# Variants of a minibinder against a bacterial glyoxalase-like domain

Target, a bacterial glyoxalase-like domain: MSRVQLAINVTDIDSAVIFYSKLFATEVNKRKPGYANFEIAEPPLKLVLIEGPEGGTLNHLGVETETTAQVQEAETRLSETGLETTGVDDTVCCFAEKTETWVTDPDGAKWEWYVKTGDADQMSLHNRGTESSEGTACCG

Starting binder: ELPIFRIFKKALLLQLKIRLREIKEKTGDEEYYKKAKKILEKKYSDFLKEFAKMMEENKKYFGQ

The two are predicted to dock like this:
């Protein structure tokens, strides 16, 4: 089942993990320096916490899919409606290997369709096999 | 309502729509779908009410 991702900025990751664990009655799923996520079953939600200087604000939104084909289908649908996507890319971000595509809404909010394909030890975007590499944070 | 609550509310309502669409696509039983929809809509509504209350009671801890 596809799951909506909500990534929010927090000022203190340890305090945020304690709070959201209680709020959603769910133990943290992954916890790294400056990063945590929850896989909330009821209601279904992928909650991502990203530590930074501002808190209580939106970092990005997304849909976590079950398969790479679903990411490809989402990219095709979005592109065919006239939205500019980043195409389908394999990357490393948020301590995970992913296949993903992004769109930006009219207010500048970023939306990611992705599937997690593995774990990783780094937070930043890793650009695999492209000639142009920008160190863009895919968690943010 | 707090800005962060509006963000959560939008995300959860989208999740409800996706969940209901997937149920509808996987079941051929219209009566099962109607019952599931009623149950889930109430669950999400009840959750959002408790969530709004909890966030309002703890608003001093948001935006730090």
């Amino acid at each position: 089942m596809s799951r909506v991702q909500l990534a929010i900025n927090v000022t203190d990751i340890d305090s945020a993990v304690i709070f959201y664990s209680k709020l959603f009655a769910t133990e943290v799923n992954k916890r790294k320096p400056g990063y945590a996520n929850f896989e909330i079953a009821e209601p279904p939600l992928k909650l991502v916490l990203i530590e930074g200087p501002e808190g209580g604000t939106l970092n990005h939104l997304g849909v976590e899919t079950e398969t790479t084909a679903q990411v490809q289908e989402a990219e095709t649908r979005l592109s065919e409606t006239g939205l500019e996507t980043t195409g389908v890319d394999d990357t490393v971000c948020c301590f995970a290997e992913k296949t993903e595509t992004w769109v930006t809404d009219p207010d500048g909010a970023k939306w990611e369709w992705y599937v997690k394909t593995g774990d990783a030890d780094q937070m930043s975007l890793h650009n695999r096999g492209t000639e142009s590499s920008e160190g863009t944070a895919c968690c943010g | 309502e707090l800005p962060i609550f509006r963000i959560f509310k939008k995300a959860l309502l989208l999740q409800l729509k996706i969940r209901l669409r997937e149920i509808k696509e996987k079941t051929g039983d219209e009566e099962y779908y109607k019952k599931a929809k009623k149950i889930l809509e109430k669950k999400y509504s009840d959750f959002l009410k408790e969530f709004a209350k909890m966030m309002e009671e703890n608003k001093k801890y948001f935006g730090q």

All structures and outcomes here are computational predictions, and none rests on a measurement of binding.

## Round 1: methionine in place of Leu14, tyrosine in place of Glu50

In the starting binder, the first reference, Leu14 touches target Val4 and Trp111, while Glu50 has no steady contact. The predicted effect is positive, and this variant becomes the reference. Met14 keeps the same partners and Tyr50 finds none, while binder Lys10 and Lys43 gain salt bridges to target Asp105 and Glu42, respectively. The benefit may be indirect and cannot be assigned to either replacement.

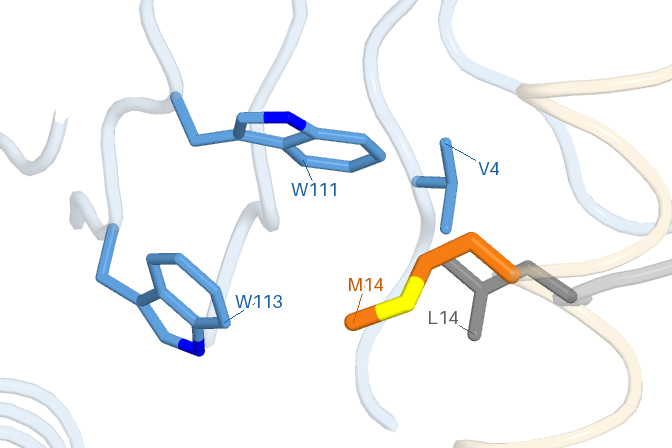
Methionine (orange) in place of binder Leu14 (gray), with target Val4, Trp111 and Trp113 (blue). In every panel, a dashed line is a polar contact in that particular model; only those that persist from model to model count as bonds in the text.

## Round 2: lysine in place of Ile7, asparagine in place of Arg19

Binder Ile7 rests against target Leu6, Thr57 and Leu58; Arg19 touches target Met1 and forms a salt bridge with Glu42. The variant ranks far worse and cannot be placed reliably on the target. Burying lysine's charge among leucines is a plausible cause, though losing the salt bridge may contribute.

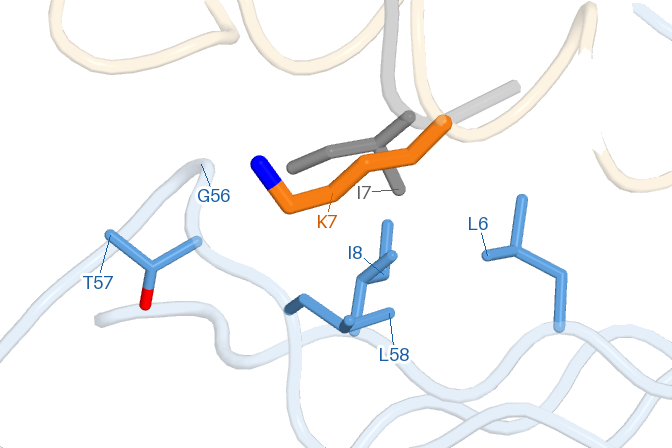
Lysine in place of Ile7, with target Leu6, Thr57 and Leu58.

## Round 3: valine in place of Glu22, glutamine in place of Met55

Binder Glu22 hydrogen-bonds to target Ser2, and Met55 has no consistent partner. The predicted effect is neutral, so the reference stays. Val22 meets target Met1, perhaps offsetting the lost hydrogen bonds with nonpolar contact, while Gln55 remains unengaged.

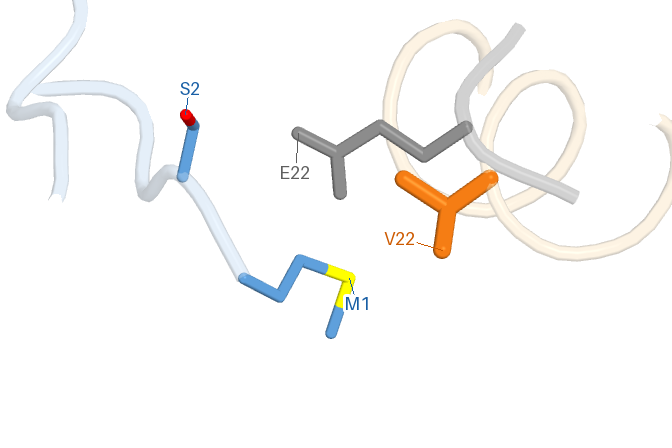
Valine in place of Glu22, with target Met1 and Ser2.

## Round 4: leucine in place of Ile4, glutamate in place of Lys35

Binder Ile4 lies against target Ile8 and Gly56, whereas Lys35 makes no lasting contact. The variant ranks about the same and is not retained. Leu4 keeps both partners, consistent with its similar size and hydrophobicity, and Glu35 stays outside the interface.

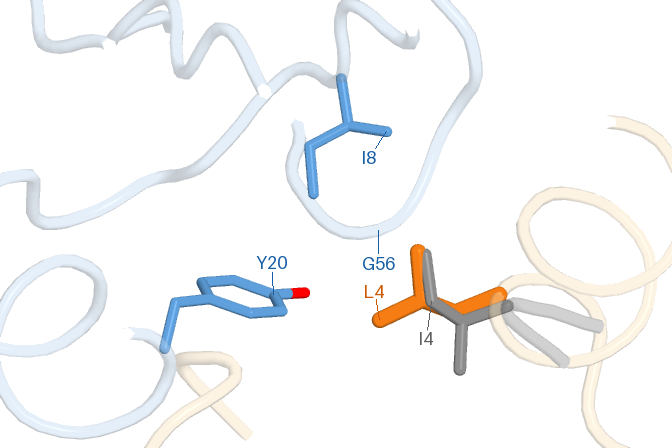
Leucine in place of Ile4, with target Ile8, Tyr20 and Gly56.

## Round 5: tyrosine in place of Ile4, methionine in place of Gln15

Binder Ile4 touches target Ile8 and Gly56. Gln15 hydrogen-bonds to the target backbone at Ser2 and Val4, and fits against Val4 and Pro44. The pair is computed to be strongly unfavorable, leaving no dependable binding arrangement. Methionine cannot reproduce the amide's hydrogen bonds, and tyrosine may crowd its site; either could be responsible.

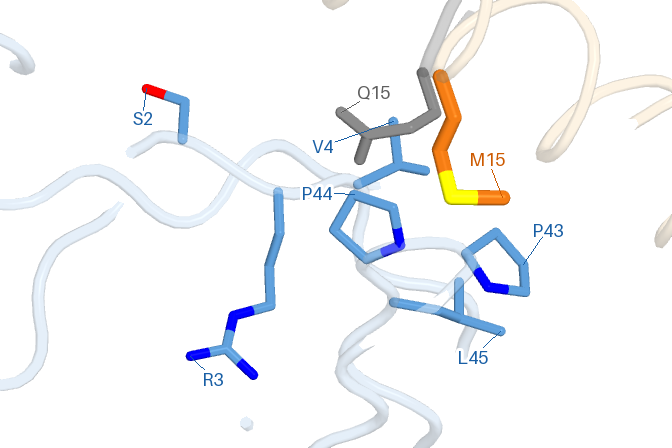
Methionine in place of Gln15, with target Ser2, Val4 and Pro44.

## Round 6: lysine in place of Gln15, aspartate in place of Glu22

Both original binder residues hydrogen-bond to target Ser2, and Gln15 also bonds to the backbone of target Val4. The predicted effect is strongly negative, and the binder's placement becomes uncertain. Lysine cannot accept hydrogen bonds as glutamine does, and aspartate has less reach than glutamate, so both may disrupt these polar contacts.

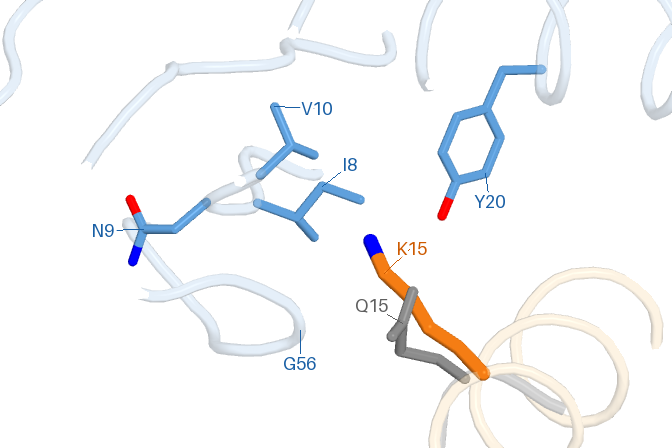
Lysine in place of Gln15, with the reference overlaid on the new pose near target Ile8, Asn9 and Tyr20.

## Round 7: glutamine in place of Leu12, lysine in place of Gln15

Binder Leu12 touches target Pro43, near the backbone hydrogen bonds made by Gln15. This variant ranks far worse, with no trustworthy model of the complex. Lys15 is shared with the previous round and is therefore suspect, although a polar residue at position 12 may also cost nonpolar packing.

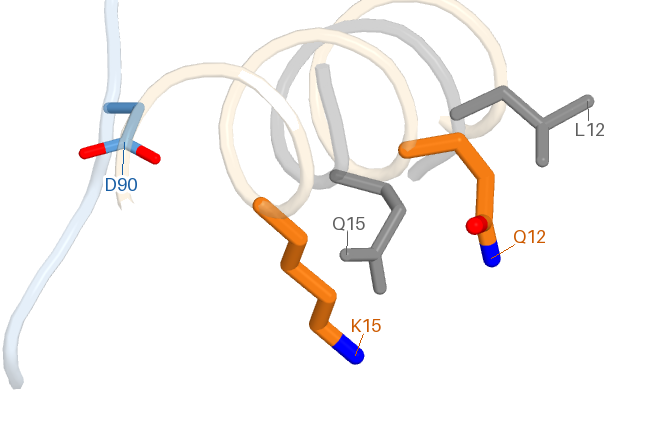
Lysine in place of Gln15 and glutamine in place of Leu12, with the reference overlaid on the new pose near target Asp90.

## Round 8: leucine in place of Ile7, valine in place of Phe8

Binder Ile7 contacts target Leu6, Thr57 and Leu58, while Phe8 sits among target Leu6, Ile8, Tyr20, Phe24 and Leu47. The change is computed to be unfavorable. Leu7 retains only Leu58 and Val8 only Leu6; binder Ile4 and Lys10 also lose target Gly56 and Asp105, respectively. Valine probably underfills the hydrophobic pocket, though the leucine may share the cost.

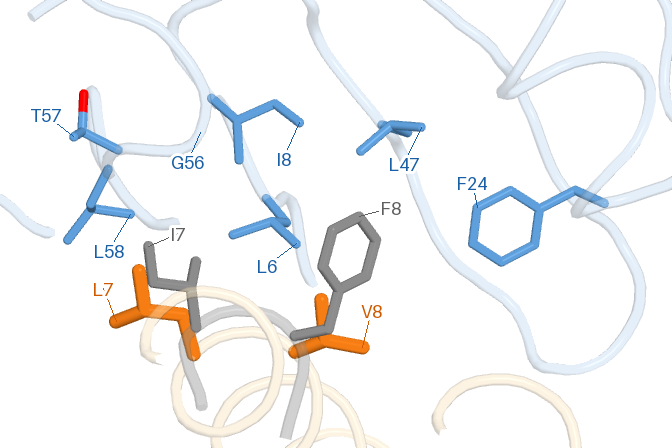
Leucine in place of Ile7 and valine in place of Phe8, with target Leu6, Phe24, Leu47 and Leu58.

## Round 9: leucine in place of Met14, glutamate in place of Met54

Binder Met14 lies on target Val4 and Trp111, and Met54 on target Leu23. The ranking is essentially unchanged, and the reference stands. Both new residues keep those partners, although binder Lys10 loses its salt bridge and Ile18 loses target Val63. Position 14 appears to accept either aliphatic side chain.

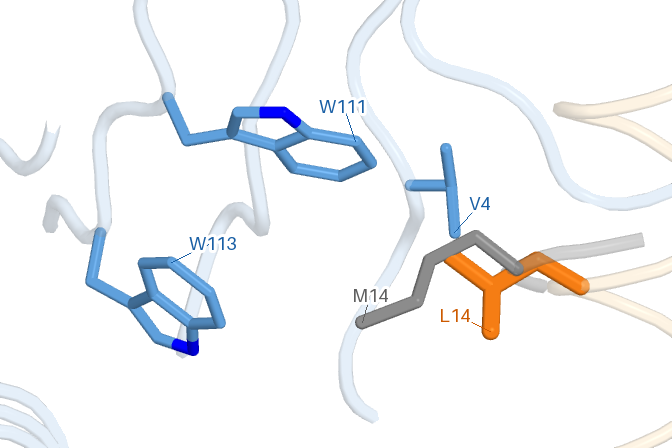
Leucine in place of Met14, with target Val4, Trp111 and Trp113.

## Round 10: proline in place of Leu12, aspartate in place of Glu22

Binder Leu12 meets target Pro43, and Glu22 hydrogen-bonds to target Ser2. A large negative effect is predicted, and no reliable pose emerges. Proline lacks the backbone amide hydrogen that a helix needs and probably distorts the binder's first helix, though Asp22 is not tested alone.

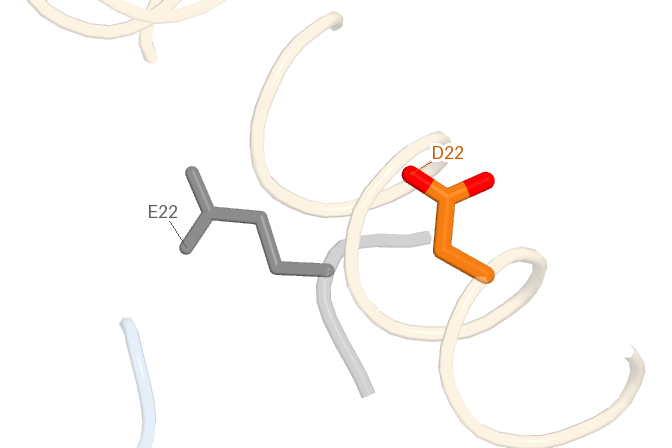
Aspartate in place of Glu22, with the reference overlaid on the new pose and no target residue close enough to draw.

## Round 11: leucine in place of Glu22, arginine in place of Tyr44

Binder Glu22 bonds to target Ser2, while Tyr44, on the second helix, rests on target Pro43. The combination is computed to be highly unfavorable, and its interface is unresolved. Since valine is tolerated at position 22, losing the aromatic ring against the proline seems the likelier cause.

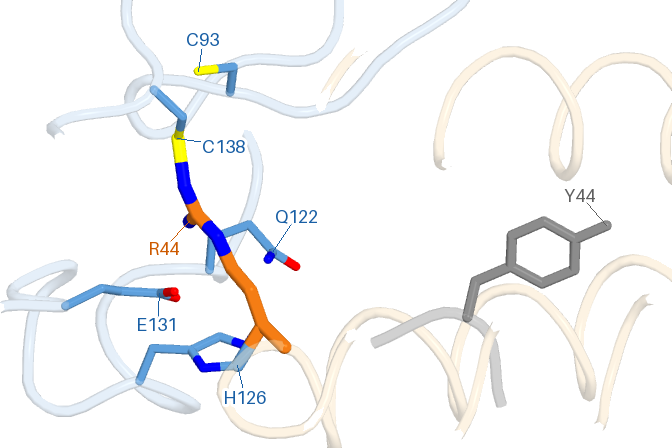
Arginine in place of Tyr44, with the reference overlaid on the new pose near target Cys93, His126 and Glu131.

## Round 12: methionine in place of Ile18, alanine in place of Phe51

Binder Ile18 touches target Val63, and Phe51 contacts target Leu23 and Phe24. The variant ranks far better and becomes the reference. Met18 reaches target Ser2 as well as Val63, while Ala51 only grazes Leu23. Binder Leu12, Gln15 and Phe47 gain target Leu45, Arg3 and Leu23, respectively, although Lys10 loses its salt bridge and Glu22 its hydrogen bonds. Removing the bulky ring may let the helices settle closer, but methionine's reach could also matter.

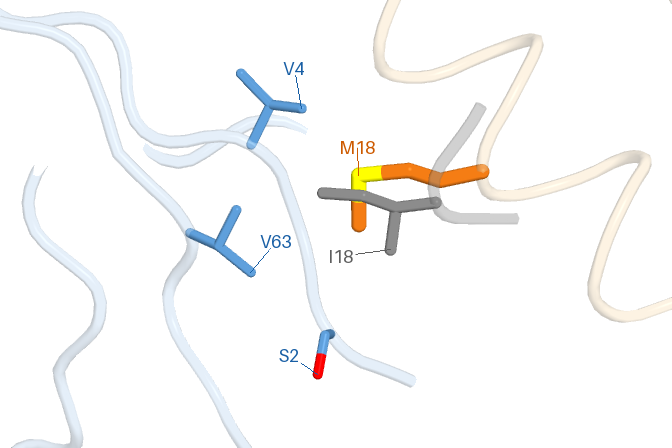
Methionine in place of Ile18, with target Ser2, Val4 and Val63.

## Round 13: isoleucine in place of Gln15, tyrosine in place of Phe62

Binder Gln15 now touches target Arg3, Val4 and Pro44 and hydrogen-bonds to the Val4 backbone; Phe62 meets target Phe19 and Gly56. The predicted effect is sharply negative, with no convincing placement of the binder. All four variants lacking Gln15 behave this way, suggesting a need for its amide, although each carries a second replacement.

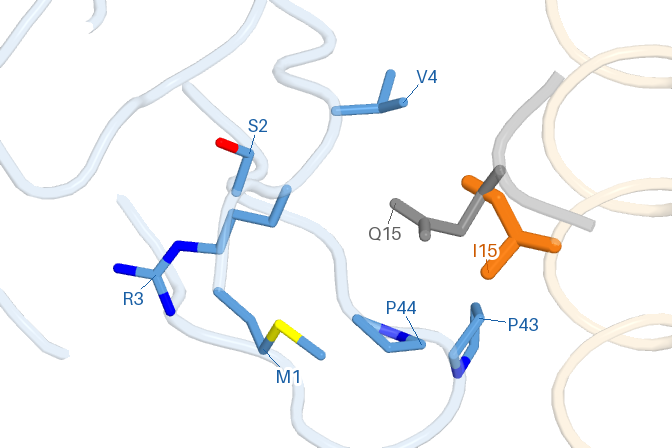
Isoleucine in place of Gln15, with target Arg3, Val4 and Pro44.

## Round 14: alanine in place of Met18, glutamine in place of Met54

Binder Met18 spans target Ser2 and Val63, and Met54 touches target Phe19 and Leu23. This pair ranks worse. Gln54 keeps both partners, but Ala18 has no steady contact and binder Gln15 loses target Arg3. The pattern suggests that position 18 needs a longer side chain, without excluding a cost from glutamine's polarity.

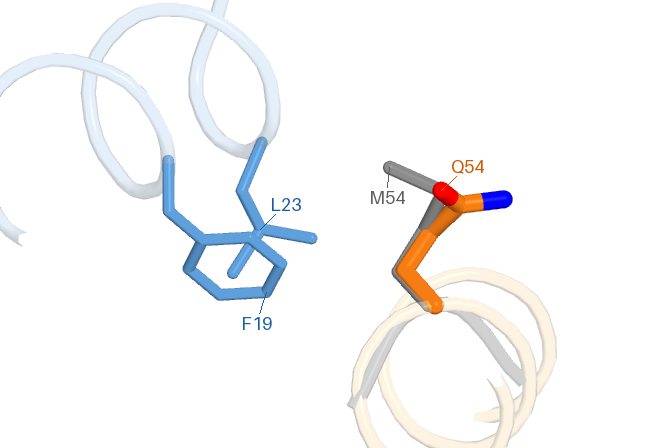
Glutamine in place of Met54, with target Phe19 and Leu23.

## Round 15: isoleucine in place of Arg19, leucine in place of Tyr61

Binder Arg19 forms a salt bridge with target Glu42 and touches Pro44, while Tyr61 has no regular partner. The replacements are computed to be favorable, and both enter the reference. Ile19 lies against target Met1 and Pro44, and Leu61 reaches target Ser15 and Phe19. Added nonpolar packing at one or both sites apparently outweighs the lost salt bridge.

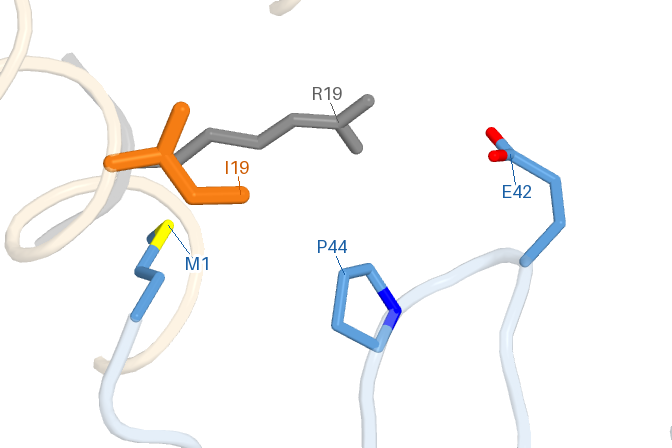
Isoleucine in place of Arg19, with target Met1, Glu42 and Pro44.

## Round 16: tryptophan in place of Ile4, leucine in place of Ile19

Binder Ile4 contacts target Ile8 and Gly56, and Ile19 contacts target Met1 and Pro44. The variant ranks far worse. Trp4 adds target Leu6 and a hydrogen bond to Tyr20, but binder Ile7 loses target Leu6 and Thr57, and Phe8 loses target Ile8. Leu19 keeps only Met1. The large indole probably gains its contacts by displacing its neighbors.

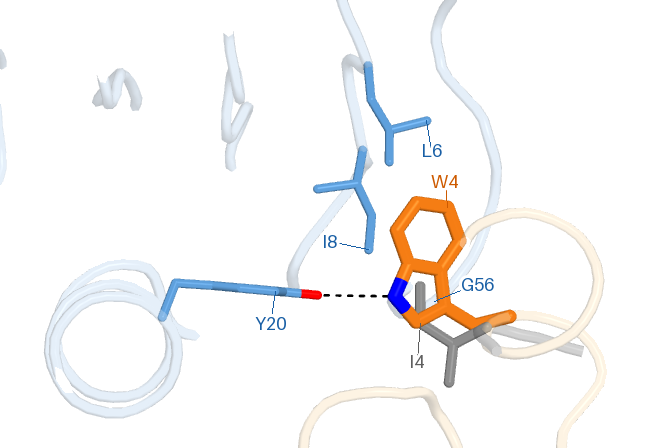
Tryptophan in place of Ile4, with target Leu6, Ile8, Tyr20 and Gly56.

## Round 17: phenylalanine in place of Ile7, isoleucine in place of Glu22

Binder Ile7 sits against target Leu6, Thr57 and Leu58, and Glu22 now touches target Met1. Here the predicted effect is negative. Ile22 keeps Met1, but Phe7 loses Leu6. Binder Tyr50 and Gln64 lose hydrogen bonds to the target backbone at Lys22 and Gly56, respectively, and binder Phe62 also leaves Gly56. The ring may fit poorly and shift the binder.

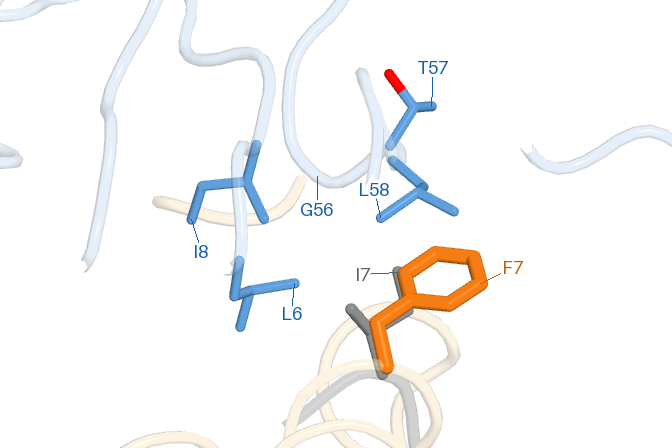
Phenylalanine in place of Ile7, with target Leu6, Thr57 and Leu58.

## Round 18: tryptophan in place of Ile7, methionine in place of Glu22

Binder Ile7 again starts on target Leu6, Thr57 and Leu58, and Glu22 on target Met1. The pair is computed to be unfavorable. Met22 retains Met1, while Trp7 keeps Leu58 but trades Leu6 and Thr57 for target Leu61 and Ala109. The same Tyr50 and Gln64 hydrogen bonds disappear. Despite some new contacts elsewhere, isoleucine's compact, branched shape seems to suit this site better.

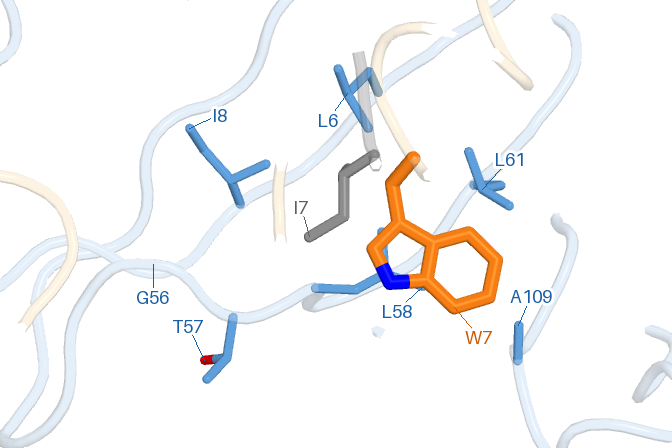
Tryptophan in place of Ile7, with target Leu6, Leu58, Leu61 and Ala109.

## The final design and what the predictions favor

The best design is the round 15 variant, which ranks far better than the start and has a confidently predicted interface. It carries Met14 and Tyr50 from round 1, Met18 and Ala51 from round 12, and Ile19 and Leu61 from round 15.

Final binder: ELPIFRIFKKALLMQLKMILREIKEKTGDEEYYKKAKKILEKKYSDFLKYAAKMMEENKKLFGQ

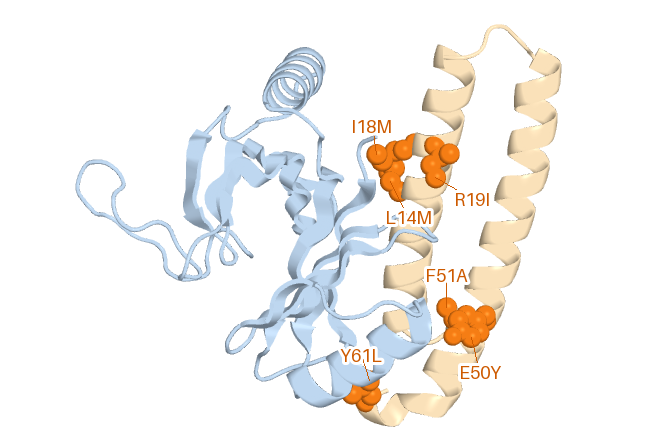
The final complex, with the target in pale blue, the binder in pale orange and side chains that differ from the start as orange spheres.

The predictions favor a mostly hydrophobic interface led by the binder's first helix, though paired replacements make each positional preference an inference. That helix is best served by isoleucine or leucine at position 4, isoleucine at 7, and phenylalanine at 8 to fill the pocket around target Leu6, Tyr20 and Phe24. Leucine suits position 12, methionine or leucine 14, methionine 18 and isoleucine 19. The main polar anchor is Gln15, hydrogen-bonded to the backbone of target Val4; individual salt bridges appear dispensable.

On the second helix, the predictions favor Tyr44 and Phe47 against target Pro43, a small residue at 51, and nonpolar Leu61 and Phe62 against target Phe19, while position 54 is more permissive. They argue against large aromatics at 4 or 7, charge at 7 or 44, small side chains at 8 or 18, proline or glutamine at 12, and giving up the amide at 15.